The target is adenylosuccinate lyase from Sphingobacterium hungaricum, or possibly one domain of it. The site is a mostly helical surface, edged by loops, that mixes aromatic, aliphatic and charged side chains.

Target sequence: MFDAKKIEELSIVLRNFKAMDFSLSDLDGITLKDLLQLSISYQYKQVGWRAAWVLETVVLANPSYLLAIQDELIESLSVQKDWSSLRSYSKILMELTNPKKSFSLSKEQEEIIIEDTFNWMIDIDCPLAVRCNCMDILYQLSSEHEWIKDELIEQINLFLKTPTPALASRGNKILKRILNS

The starting design is a 64-residue minibinder: GENVFEFFDEDMAEMIDSLIYEYAFSKGYTVEEIIKRLGISREQLKKLVEEWFNDDEILRELFN

The predicted pose of the binder on its target:
Amino acid sequence: MFDAKKIEELSIVLRNFKAMDFSLSDLDGITLKDLLQLSISYQYKQVGWRAAWVLETVVLANPSYLLAIQDELIESLSVQKDWSSLRSYSKILMELTNPKKSFSLSKEQEEIIIEDTFNWMIDIDCPLAVRCNCMDILYQLSSEHEWIKDELIEQINLFLKTPTPALASRGNKILKRILNS
Amino acid sequence: GENVFEFFDEDMAEMIDSLIYEYAFSKGYTVEEIIKRLGISREQLKKLVEEWFNDDEILRELFN
């Protein structure tokens, strides 16, 4: 729990650091778990999506940090409701599910990720950034969960009926990958 | 038309995503600098941000 003075100090720090130059040590005693909690707690609204963005930046720059927060991140997926925070969470999930990386997910963790990313992707309010990330996550999991391929093809074809250029480009790339696999 | 995505492919959308987050987080770029780099209007950028992020707080921070 952080008091209002600490939250204001964090808000100033988070607004003034560039992502490329940022390190966890700049946050004096704030842990990865604290950043995660700040990103989902209504009480910390003024730092919410910025905390998620800092978390994304730090864990993508250092795989050992991602490994350290993996379980807690996956457990918090269902309670995160902010689309800007979910943009950051989905970027982290793309890394966690990347078959070219060495992260290990339990069967239960994969099922949680699949369920939540499908729910986000099909939500009518889902922004294009999150929807595109969800397609990548689900594709990356489809090699071990073959049923995903048919569902993903169906959803992408629905999106392509009224596409934007970005959605059409990403959707067609995923369809090509599925057909070639 | 008024469809700003007629100007954007996926690569431009990802570049705008990165620029917006750098602006919002680090204050390294102003909206005017983003507009100038991309060669688009302020109205086109606002519409793209609305569709790409769907987040009123990001809109207020960028365009307020």
């Amino acid at each position: 729990m952080f008091d209002a003075k600490k939250i204001e100090e964090l808000s100033i720090v988070l607004r003034n650091f560039k992502a490329m130059d940022f390190s966890l040590s700049d946050l004096d005693g704030i842990t990865l778990k604290d950043l995660l909690q700040l990103s989902i707690s209504y009480q910390y609204k003024q730092v919410g999506w910025r905390a998620a963005w800092v978390l994304e930046t730090v864990v993508l720059a250092n795989p050992s940090y991602l490994l350290a927060i993996q379980d807690e991140l996956i457990e918090s997926l269902s309670v995160q409701k902010d689309w800007s925070s979910l943009r950051s969470y989905s970027k982290i999930l793309m890394e966690l599910t990347n078959p070219k990386k060495s992260f290990s997910l339990s069967k239960e963790q994969e099922e949680i990720i699949i369920e939540d990313t499908f729910n986000w992707m099909i939500d009518i309010d889902c922004p294009l950034a999150v929807r595109c990330n969800c397609m990548d996550i689900l594709y990356q999991l489809s090699s071990e969960h073959e049923w995903i391929k048919d569902e993903l093809i169906e959803q992408i074809n629905l999106f392509l009926k009224t596409p934007t250029p970005a959605l059409a480009s990403r959707g067609n790339k995923i369809l090509k990958r599925i057909l070639n696999s | 038309g008024e469809n700003v995505f007629e100007f954007f492919d996926e690569d431009m959308a990802e570049m705008i995503d990165s620029l917006i987050y750098e602006y919002a987080f680090s204050k390294g770029y102003t909206v005017e600098e983003i507009i100038k780099r991309l060669g688009i209007s302020r109205e086109q950028l606002k519409k793209l941000v609305e569709e790409w992020f769907n987040d009123d707080e990001i809109l207020r921070e960028l365009f307020n």

Every structure and binding outcome here is computed rather than measured. Each mutant is built on the baseline, meaning the best design so far, and compared with it. Substituted residues always belong to the binder, and the partners they touch belong to the target.

The first mutant changes phenylalanine 5 to valine, tryptophan 52 to leucine and isoleucine 58 to threonine. Phe5, in a loop, rests on target Pro165, and Ile58, in helix 4, on Trp49. Trp52, in helix 3, lies against Leu128, Ala129 and Cys132, sharing a backbone hydrogen bond with Ala129. Predicted affinity goes sharply down, and no reliable pose emerges. All three substitutions remove hydrophobic surface, a plausible cause, though their shares can't be separated.

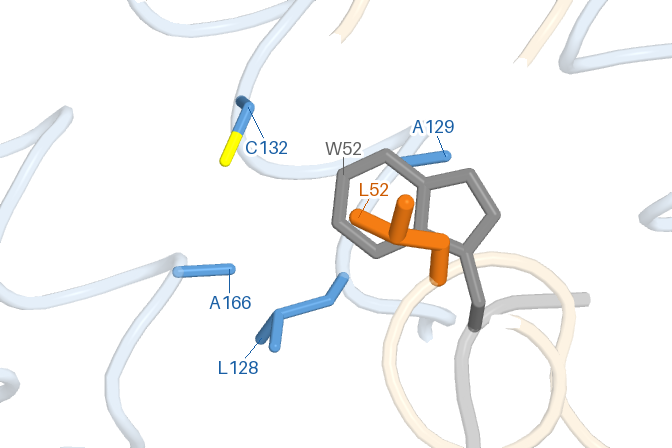
Tryptophan 52 to leucine, with the old side chain gray, the new one orange, and target Leu128, Ala129 and Cys132 blue. Each close-up shows one of several predicted models, with close polar atoms joined by dashes; the discussion ignores those that don't recur across predictions.

Next, glutamate 51 to tryptophan is paired with isoleucine 58 to threonine. Glu51, in helix 3, only grazes target Pro127 and Leu128, while Ile58 meets Trp49. Relative to the baseline, the pair is predicted to strongly disfavor complex formation. The binder can't be placed with confidence. Either the bulky indole or a polar threonine beside Trp49 could be responsible.

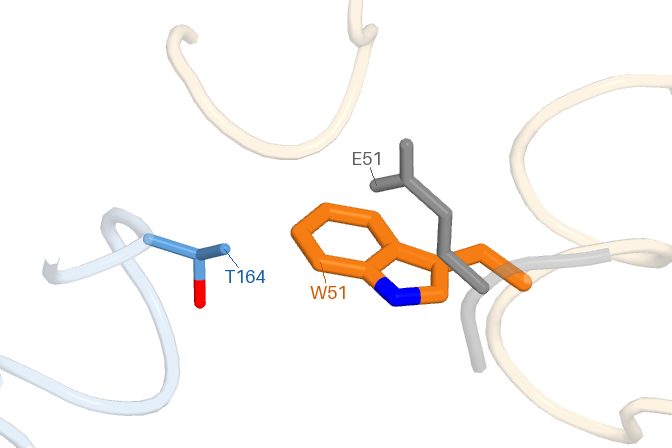
Glutamate 51 to tryptophan, shown with target Thr164.

In helix 1, the next mutant takes glutamate 10 to methionine and phenylalanine 25 to tyrosine. Glu10 leans on target Arg170, and Phe25 on Trp53. The combination weakens predicted binding and leaves the pose uncertain. It may be costly to lose an acid beside arginine, or to push a hydroxyl into a nonpolar contact.

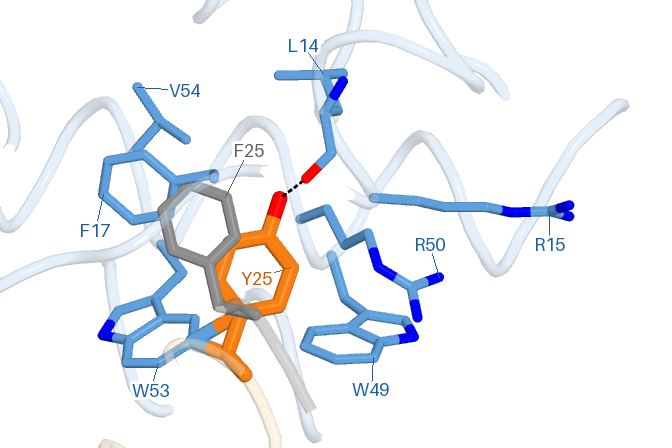
Phenylalanine 25 to tyrosine, with target Phe17, Trp49, Arg50, Trp53 and Val54.

Also in helix 1 are tyrosine 21 to glycine and alanine 24 to leucine. Tyr21 lies against target Trp49, Trp53 and Arg87, whereas Ala24 has no consistent partner. Following these substitutions, the modelled complex is far more stable, and this becomes the baseline.

Gly21 only brushes Trp53, but Leu24 now covers both tryptophans and hydrogen-bonds through its backbone to target Arg50. Binder Phe25 gains contact with Arg50, binder Phe53 reaches target Trp53, and binder Phe8 forms a backbone hydrogen bond with target Ala166. Moving the bulk about one helical turn probably lets the binder seat more closely, though neither substitution is tested alone.

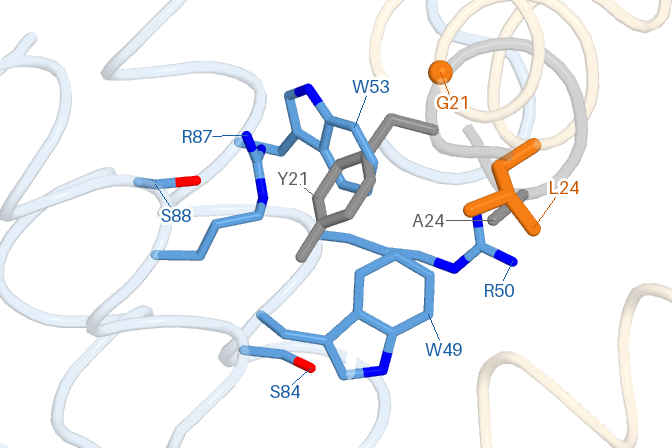
Tyrosine 21 to glycine and alanine 24 to leucine, with target Trp49, Arg50, Trp53 and Arg87.

On that background come phenylalanine 53 to lysine and asparagine 54 to aspartate. Phe53, ending helix 3, contacts target Trp53 and Arg87. Asn54, in the following loop, touches Pro127 and hydrogen-bonds to the Asp125 backbone. Per the model, the pair probably impairs recognition severely, and there is no dependable pose to inspect. Lysine would bring positive charge toward Arg87, and aspartate lacks asparagine's hydrogen-bond donor, so either could contribute.

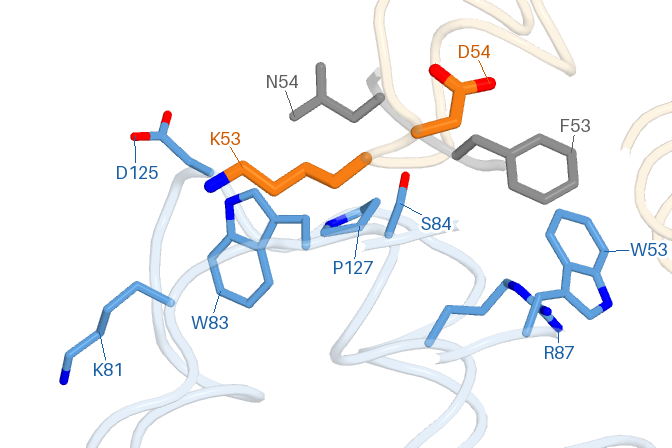
Phenylalanine 53 to lysine and asparagine 54 to aspartate, overlaid on the earlier pose with target Trp53, Arg87, Asp125 and Pro127.

Another mutant combines glutamate 22 to methionine with tryptophan 52 to valine. Glu22, in helix 1, touches target Met20, and Trp52 still covers Leu128, Ala129 and Cys132. This variant is predicted to be a much weaker binder than the baseline. Its placement is unresolved, but valine is plausibly too small to stand in for the indole.

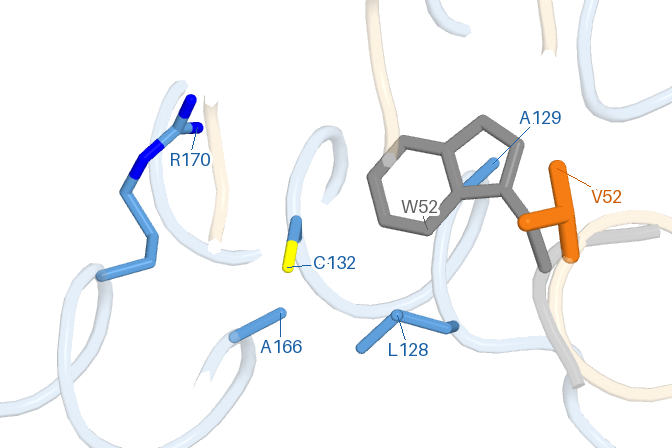
Tryptophan 52 to valine, with target Leu128, Ala129 and Cys132.

The same positions, with the same starting contacts, are then changed as glutamate 22 to tyrosine and tryptophan 52 to valine. Computed affinity drops steeply. Tyr22 finds no lasting partner, while Val52 touches Ala129 and makes backbone hydrogen bonds but gives up the packing against Leu128 and Cys132. The hydrogen bonds from binder Phe8 and Leu24 also disappear. Every mutant that shrinks Trp52 has fared badly, suggesting that its large ring helps seat the interface, though it never changes alone.

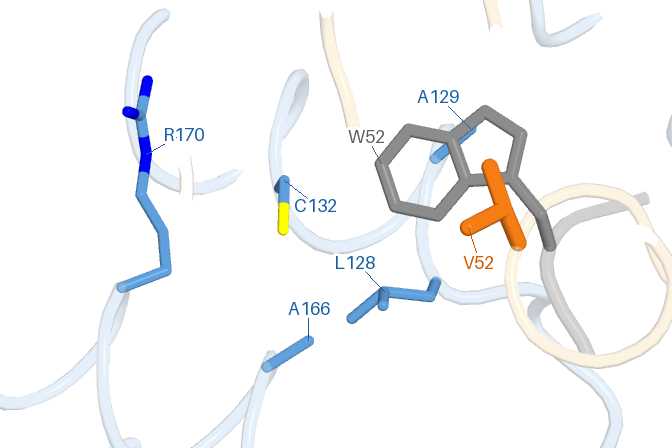
Tryptophan 52 to valine, with target Leu128, Ala129, Cys132, Ala166 and Arg170.

Next come phenylalanine 5 to leucine, aspartate 17 to glutamate and arginine 60 to glutamate. Phe5 rests on target Pro165, Asp17 in helix 1 forms salt bridges with Arg87 and Lys91, and Arg60 in helix 4 has no regular contact. Relative to the baseline, the set is predicted to favor complex formation, and all three are carried forward.

Glu17 keeps both bridges and also lies along Arg87, despite approaching target Glu56. Glu60 pairs with target Lys45, while Leu5 only skims Thr164 and Pro165. Binder Glu10 shifts its packing from Arg170 to Ala166 and Ser169, hydrogen-bonding to the serine. Better pairing with the target's basic residues is a reasonable explanation, but the credit belongs to the set.

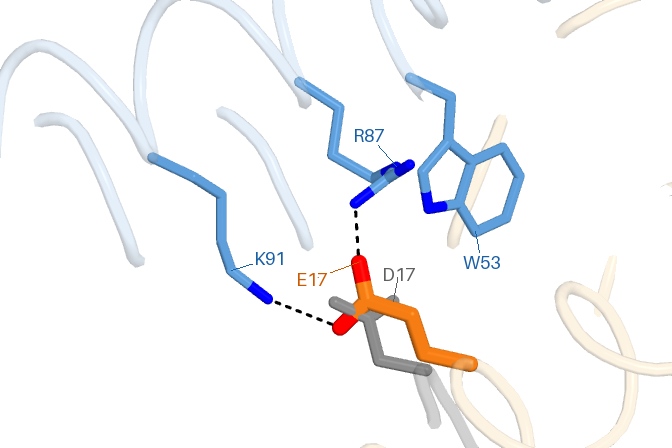
Aspartate 17 to glutamate, with target Trp53, Arg87 and Lys91.

The following mutant has glutamate 6 to tryptophan, glutamate 10 to arginine and phenylalanine 53 to arginine. Glu6, in a loop, hardly reaches target Pro165. Glu10 forms salt bridges with Arg170 and Lys173, and Phe53 sits against Trp53 and Arg87. Together they greatly weaken predicted binding. Trp6 stays peripheral. Arg10 finds target Asn133 and Asp136 but lies near Lys91 and Arg170, while Arg53 bonds to Ser84 but presses against Arg87. Repulsion between positive charges probably outweighs the new polar contacts.

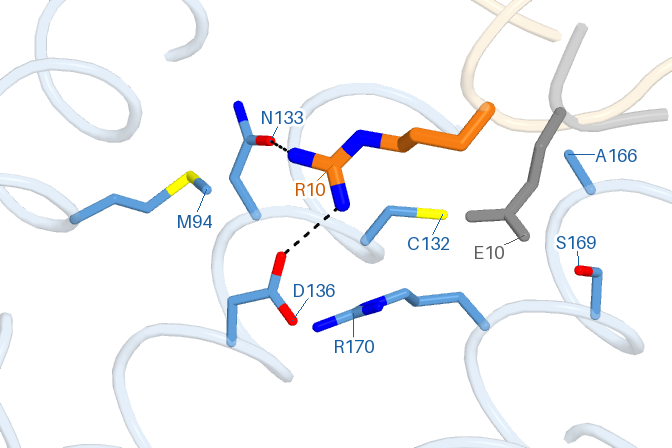
Glutamate 10 to arginine, with target Asn133, Asp136, Ser169 and Arg170.

Then there is phenylalanine 25 to leucine with isoleucine 58 to leucine. Phe25 by now nestles among target Phe17, Trp49, Arg50, Trp53 and Val54, and Ile58 touches Trp49. After these substitutions, the complex is predicted to be less stable. Leu58 still meets Trp49, but Leu25 retains only Phe17 and Trp53, and binder Glu57 loses its hydrogen bond to Trp49. Leucine seems to fill this broad patch less well than a phenyl ring.

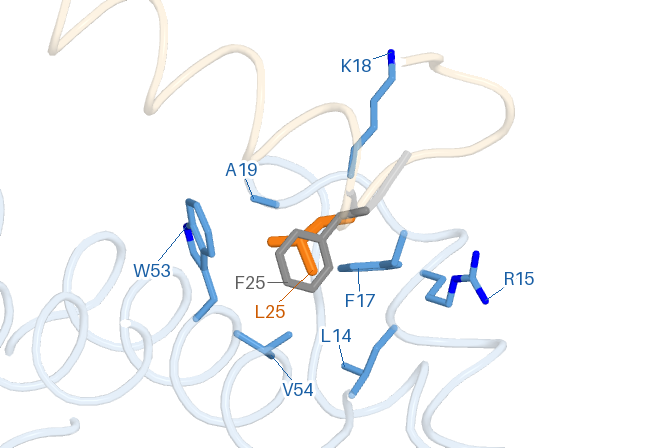
Phenylalanine 25 to leucine, with target Phe17, Trp53 and Val54.

The next set is leucine 5 to valine, glutamate 10 to leucine and asparagine 54 to serine. Leu5 skims target Thr164 and Pro165, Glu10 bonds to Ser169, Arg170 and Lys173, and Asn54 contacts Trp83, Pro127 and the Asp125 backbone. According to the model, recognition is probably much impaired. Val5 rests on Pro165, Leu10 on Arg170 and Ser54 on Pro127, but the old polar bonds are gone, as are backbone bonds from binder Phe8 and Glu51. Nonpolar contact may be a poor substitute for Glu10's charge pairing.

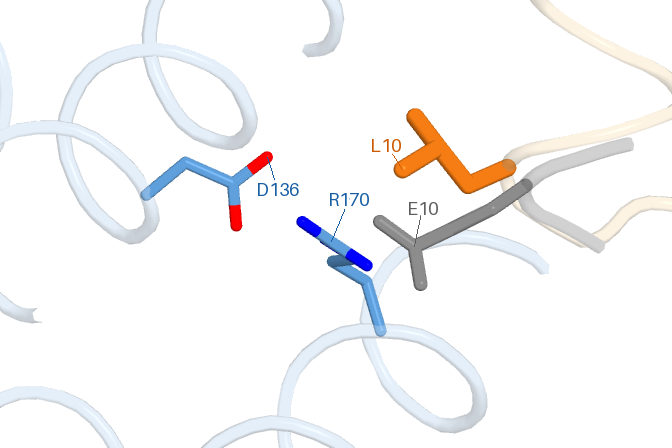
Glutamate 10 to leucine, with the old binder overlaid on the new pose beside target Asp136 and Arg170.

Another mutant carries isoleucine 20 to valine, serine 26 to tyrosine and asparagine 54 to glycine. In helix 1, Ile20 has no persistent contact and Ser26 touches target Ala19, while Asn54 meets Trp83, Asp125 and Pro127. This variant is about the same as the baseline in predicted binding and isn't kept. Val20 brushes Trp53, Tyr26 lies on Lys18 and Ala19, and Gly54 scarcely reaches Pro127. Either Asn54's contacts are dispensable or gains elsewhere offset their loss.

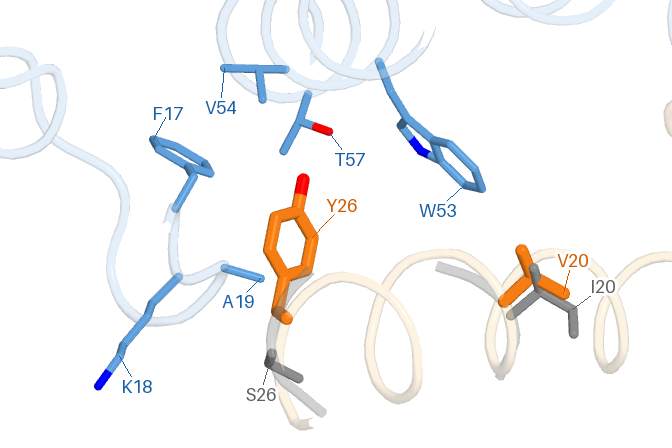
Serine 26 to tyrosine and isoleucine 20 to valine, with target Lys18, Ala19 and Trp53.

Phenylalanine 25 to leucine now comes with serine 26 to lysine. Phe25 occupies the patch around target Trp49 and Trp53, and Ser26 sits on Ala19. Predicted affinity goes down. Leu25 holds only Trp53, and Lys26 makes glancing contacts around Ala19. Both Leu25 mutants lose packing and fare worse with different companions, which points toward the missing ring.

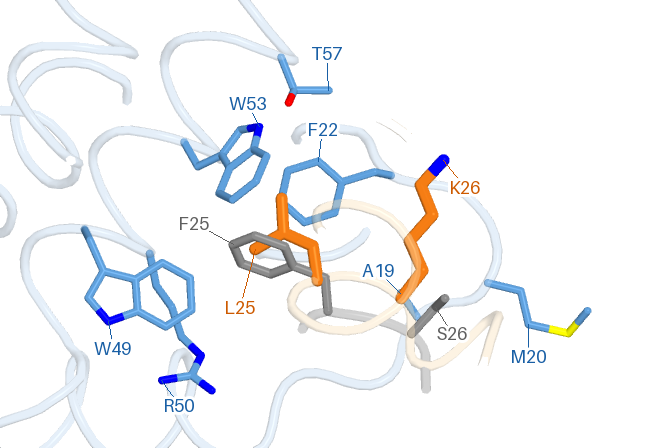
Phenylalanine 25 to leucine and serine 26 to lysine, with target Ala19, Met20, Trp49 and Trp53.

Next are glutamate 17 to glutamine, glycine 21 to leucine and asparagine 54 to leucine. Glu17 pairs with target Arg87 and Lys91, Gly21 grazes Trp53, and Asn54 bonds to the Asp125 backbone beside Trp83 and Pro127. Against the baseline, the trio is expected to strongly disfavor complex formation. Without a trustworthy pose, contacts can't settle why. Glutamine cannot make salt bridges, and renewed bulk at position 21 might undo the close seating.

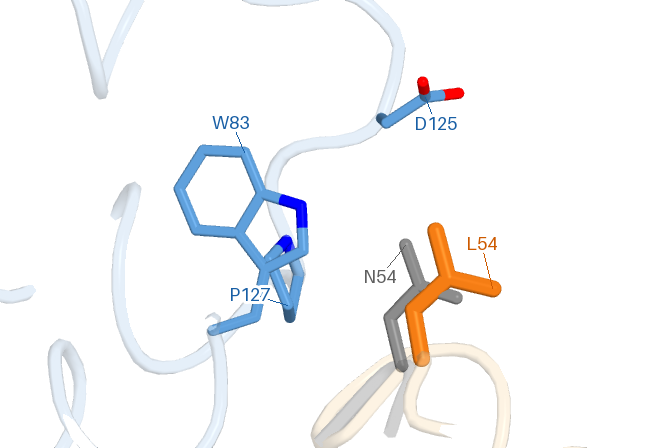
Asparagine 54 to leucine, with target Trp83, Asp125 and Pro127.

A further mutant changes phenylalanine 8 to histidine, glutamate 51 to leucine and glutamate 57 to histidine. The loop residue Phe8 and Glu51 both touch target Leu128, with backbone bonds to Ala166 and Leu128 respectively. Glu57, in helix 4, hydrogen-bonds with Gln46 and Trp49. The set weakens modelled binding by a wide margin. His8 merely brushes Pro165, while Leu51 and His57 stay on Leu128 and Trp49 without the hydrogen bonds. Binder Glu10 also leaves Ser169, so the interface appears to loosen at both ends.

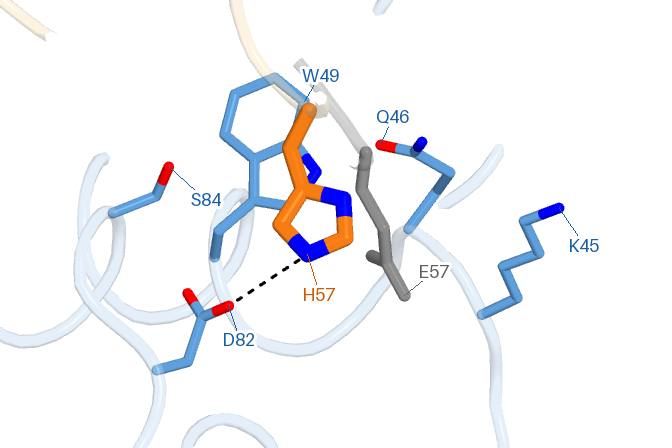
Glutamate 57 to histidine, with target Lys45, Gln46 and Trp49.

Then come glutamate 10 to alanine, phenylalanine 25 to tyrosine and phenylalanine 53 to tyrosine. Glu10 pairs with target Arg170 and Lys173, and both phenylalanines touch Trp53. With these substitutions, the computed complex is far less stable, and no convincing arrangement is found. Alanine cannot keep the salt bridges, and the added hydroxyls may be expensive to bury.

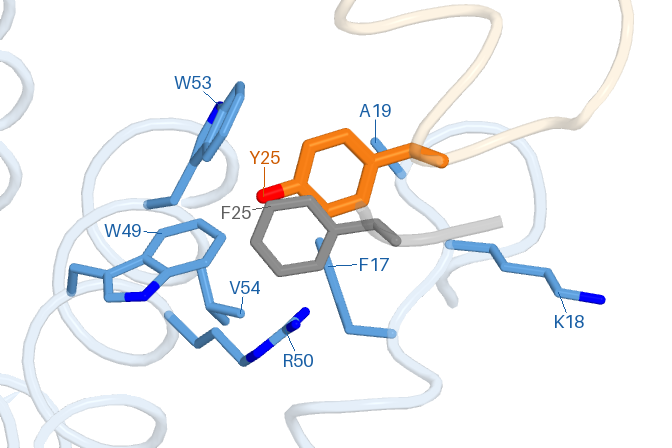
Phenylalanine 25 to tyrosine, with target Phe17, Trp49, Trp53 and Val54.

Another combination is glutamate 10 to glutamine, glutamate 51 to isoleucine and asparagine 54 to histidine. Glu10 bonds to target Ser169, Arg170 and Lys173, Glu51 to the Leu128 backbone, and Asn54 to the Asp125 backbone. The model suggests that recognition suffers badly. The binder shifts, leaving Gln10 just within reach of Ala166 and Arg170. Ile51 and His54 touch Leu128 and Pro127 without the former hydrogen bonds. Glutamine is about the size of glutamate, so this fits a need for charge at position 10, without isolating it.

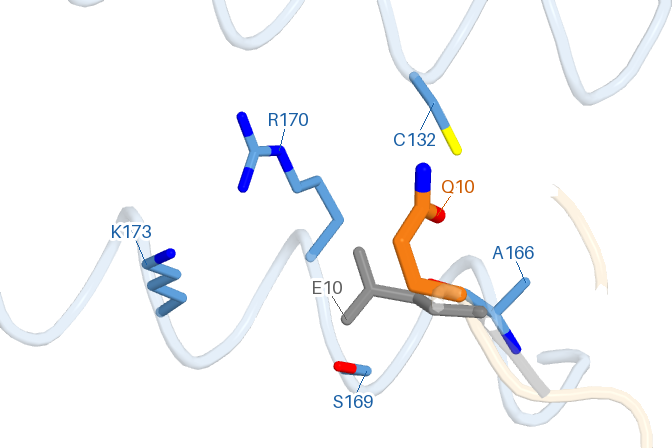
Glutamate 10 to glutamine, with target Ala166, Ser169, Arg170 and Lys173.

The best design overall carries phenylalanine 5 to leucine, aspartate 17 to glutamate, tyrosine 21 to glycine, alanine 24 to leucine and arginine 60 to glutamate. It is predicted to bind far better than the start, with a confidently modelled interface.

Final sequence: GENVLEFFDEDMAEMIESLIGEYLFSKGYTVEEIIKRLGISREQLKKLVEEWFNDDEILEELFN

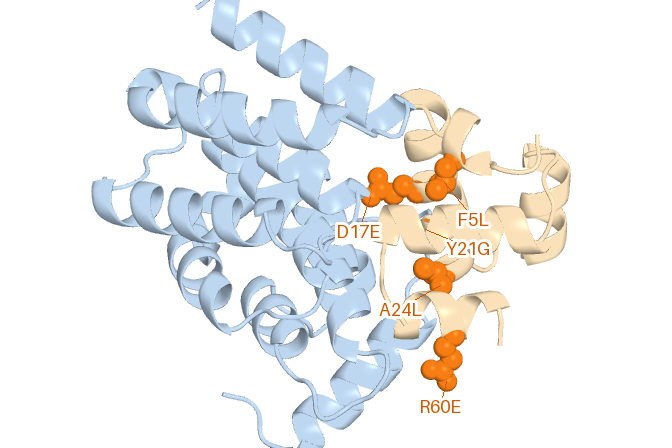
The whole final complex, with the target pale blue, the binder pale orange and the side chains that differ from the start as orange spheres.

For this target, the predictions favor a binder that covers two hydrophobic patches. Around target Trp49 and Trp53, they favor leucine at binder position 24 together with glycine at 21, phenylalanines at 25 and 53, and a nonpolar residue such as isoleucine at 58. Around target Leu128 and Ala129, they favor tryptophan at binder position 52, supported by Phe8 and by backbone hydrogen bonds from positions 8, 51 and 52.

Beside those patches, the predictions favor acids facing the target's bases: binder Glu10 toward Arg170 and Lys173, Glu17 toward Arg87 and Lys91, Glu60 toward Lys45, and Glu61 toward Arg50. Binder Glu57 adds hydrogen bonds to Gln46 and Trp49. Binder positions 20, 26 and 54 tolerate at least one joint change.

The predictions argue against shrinking binder Trp52 or Phe25, removing the charge at 10 or 17, placing positive charge at 10 or 53, and adding polar groups at 25, 53 or 58. Since every mutant carries several substitutions, the best-supported preferences are those that recur with different companions, notably Glu10, Phe25, Trp52 and Phe53 on the binder.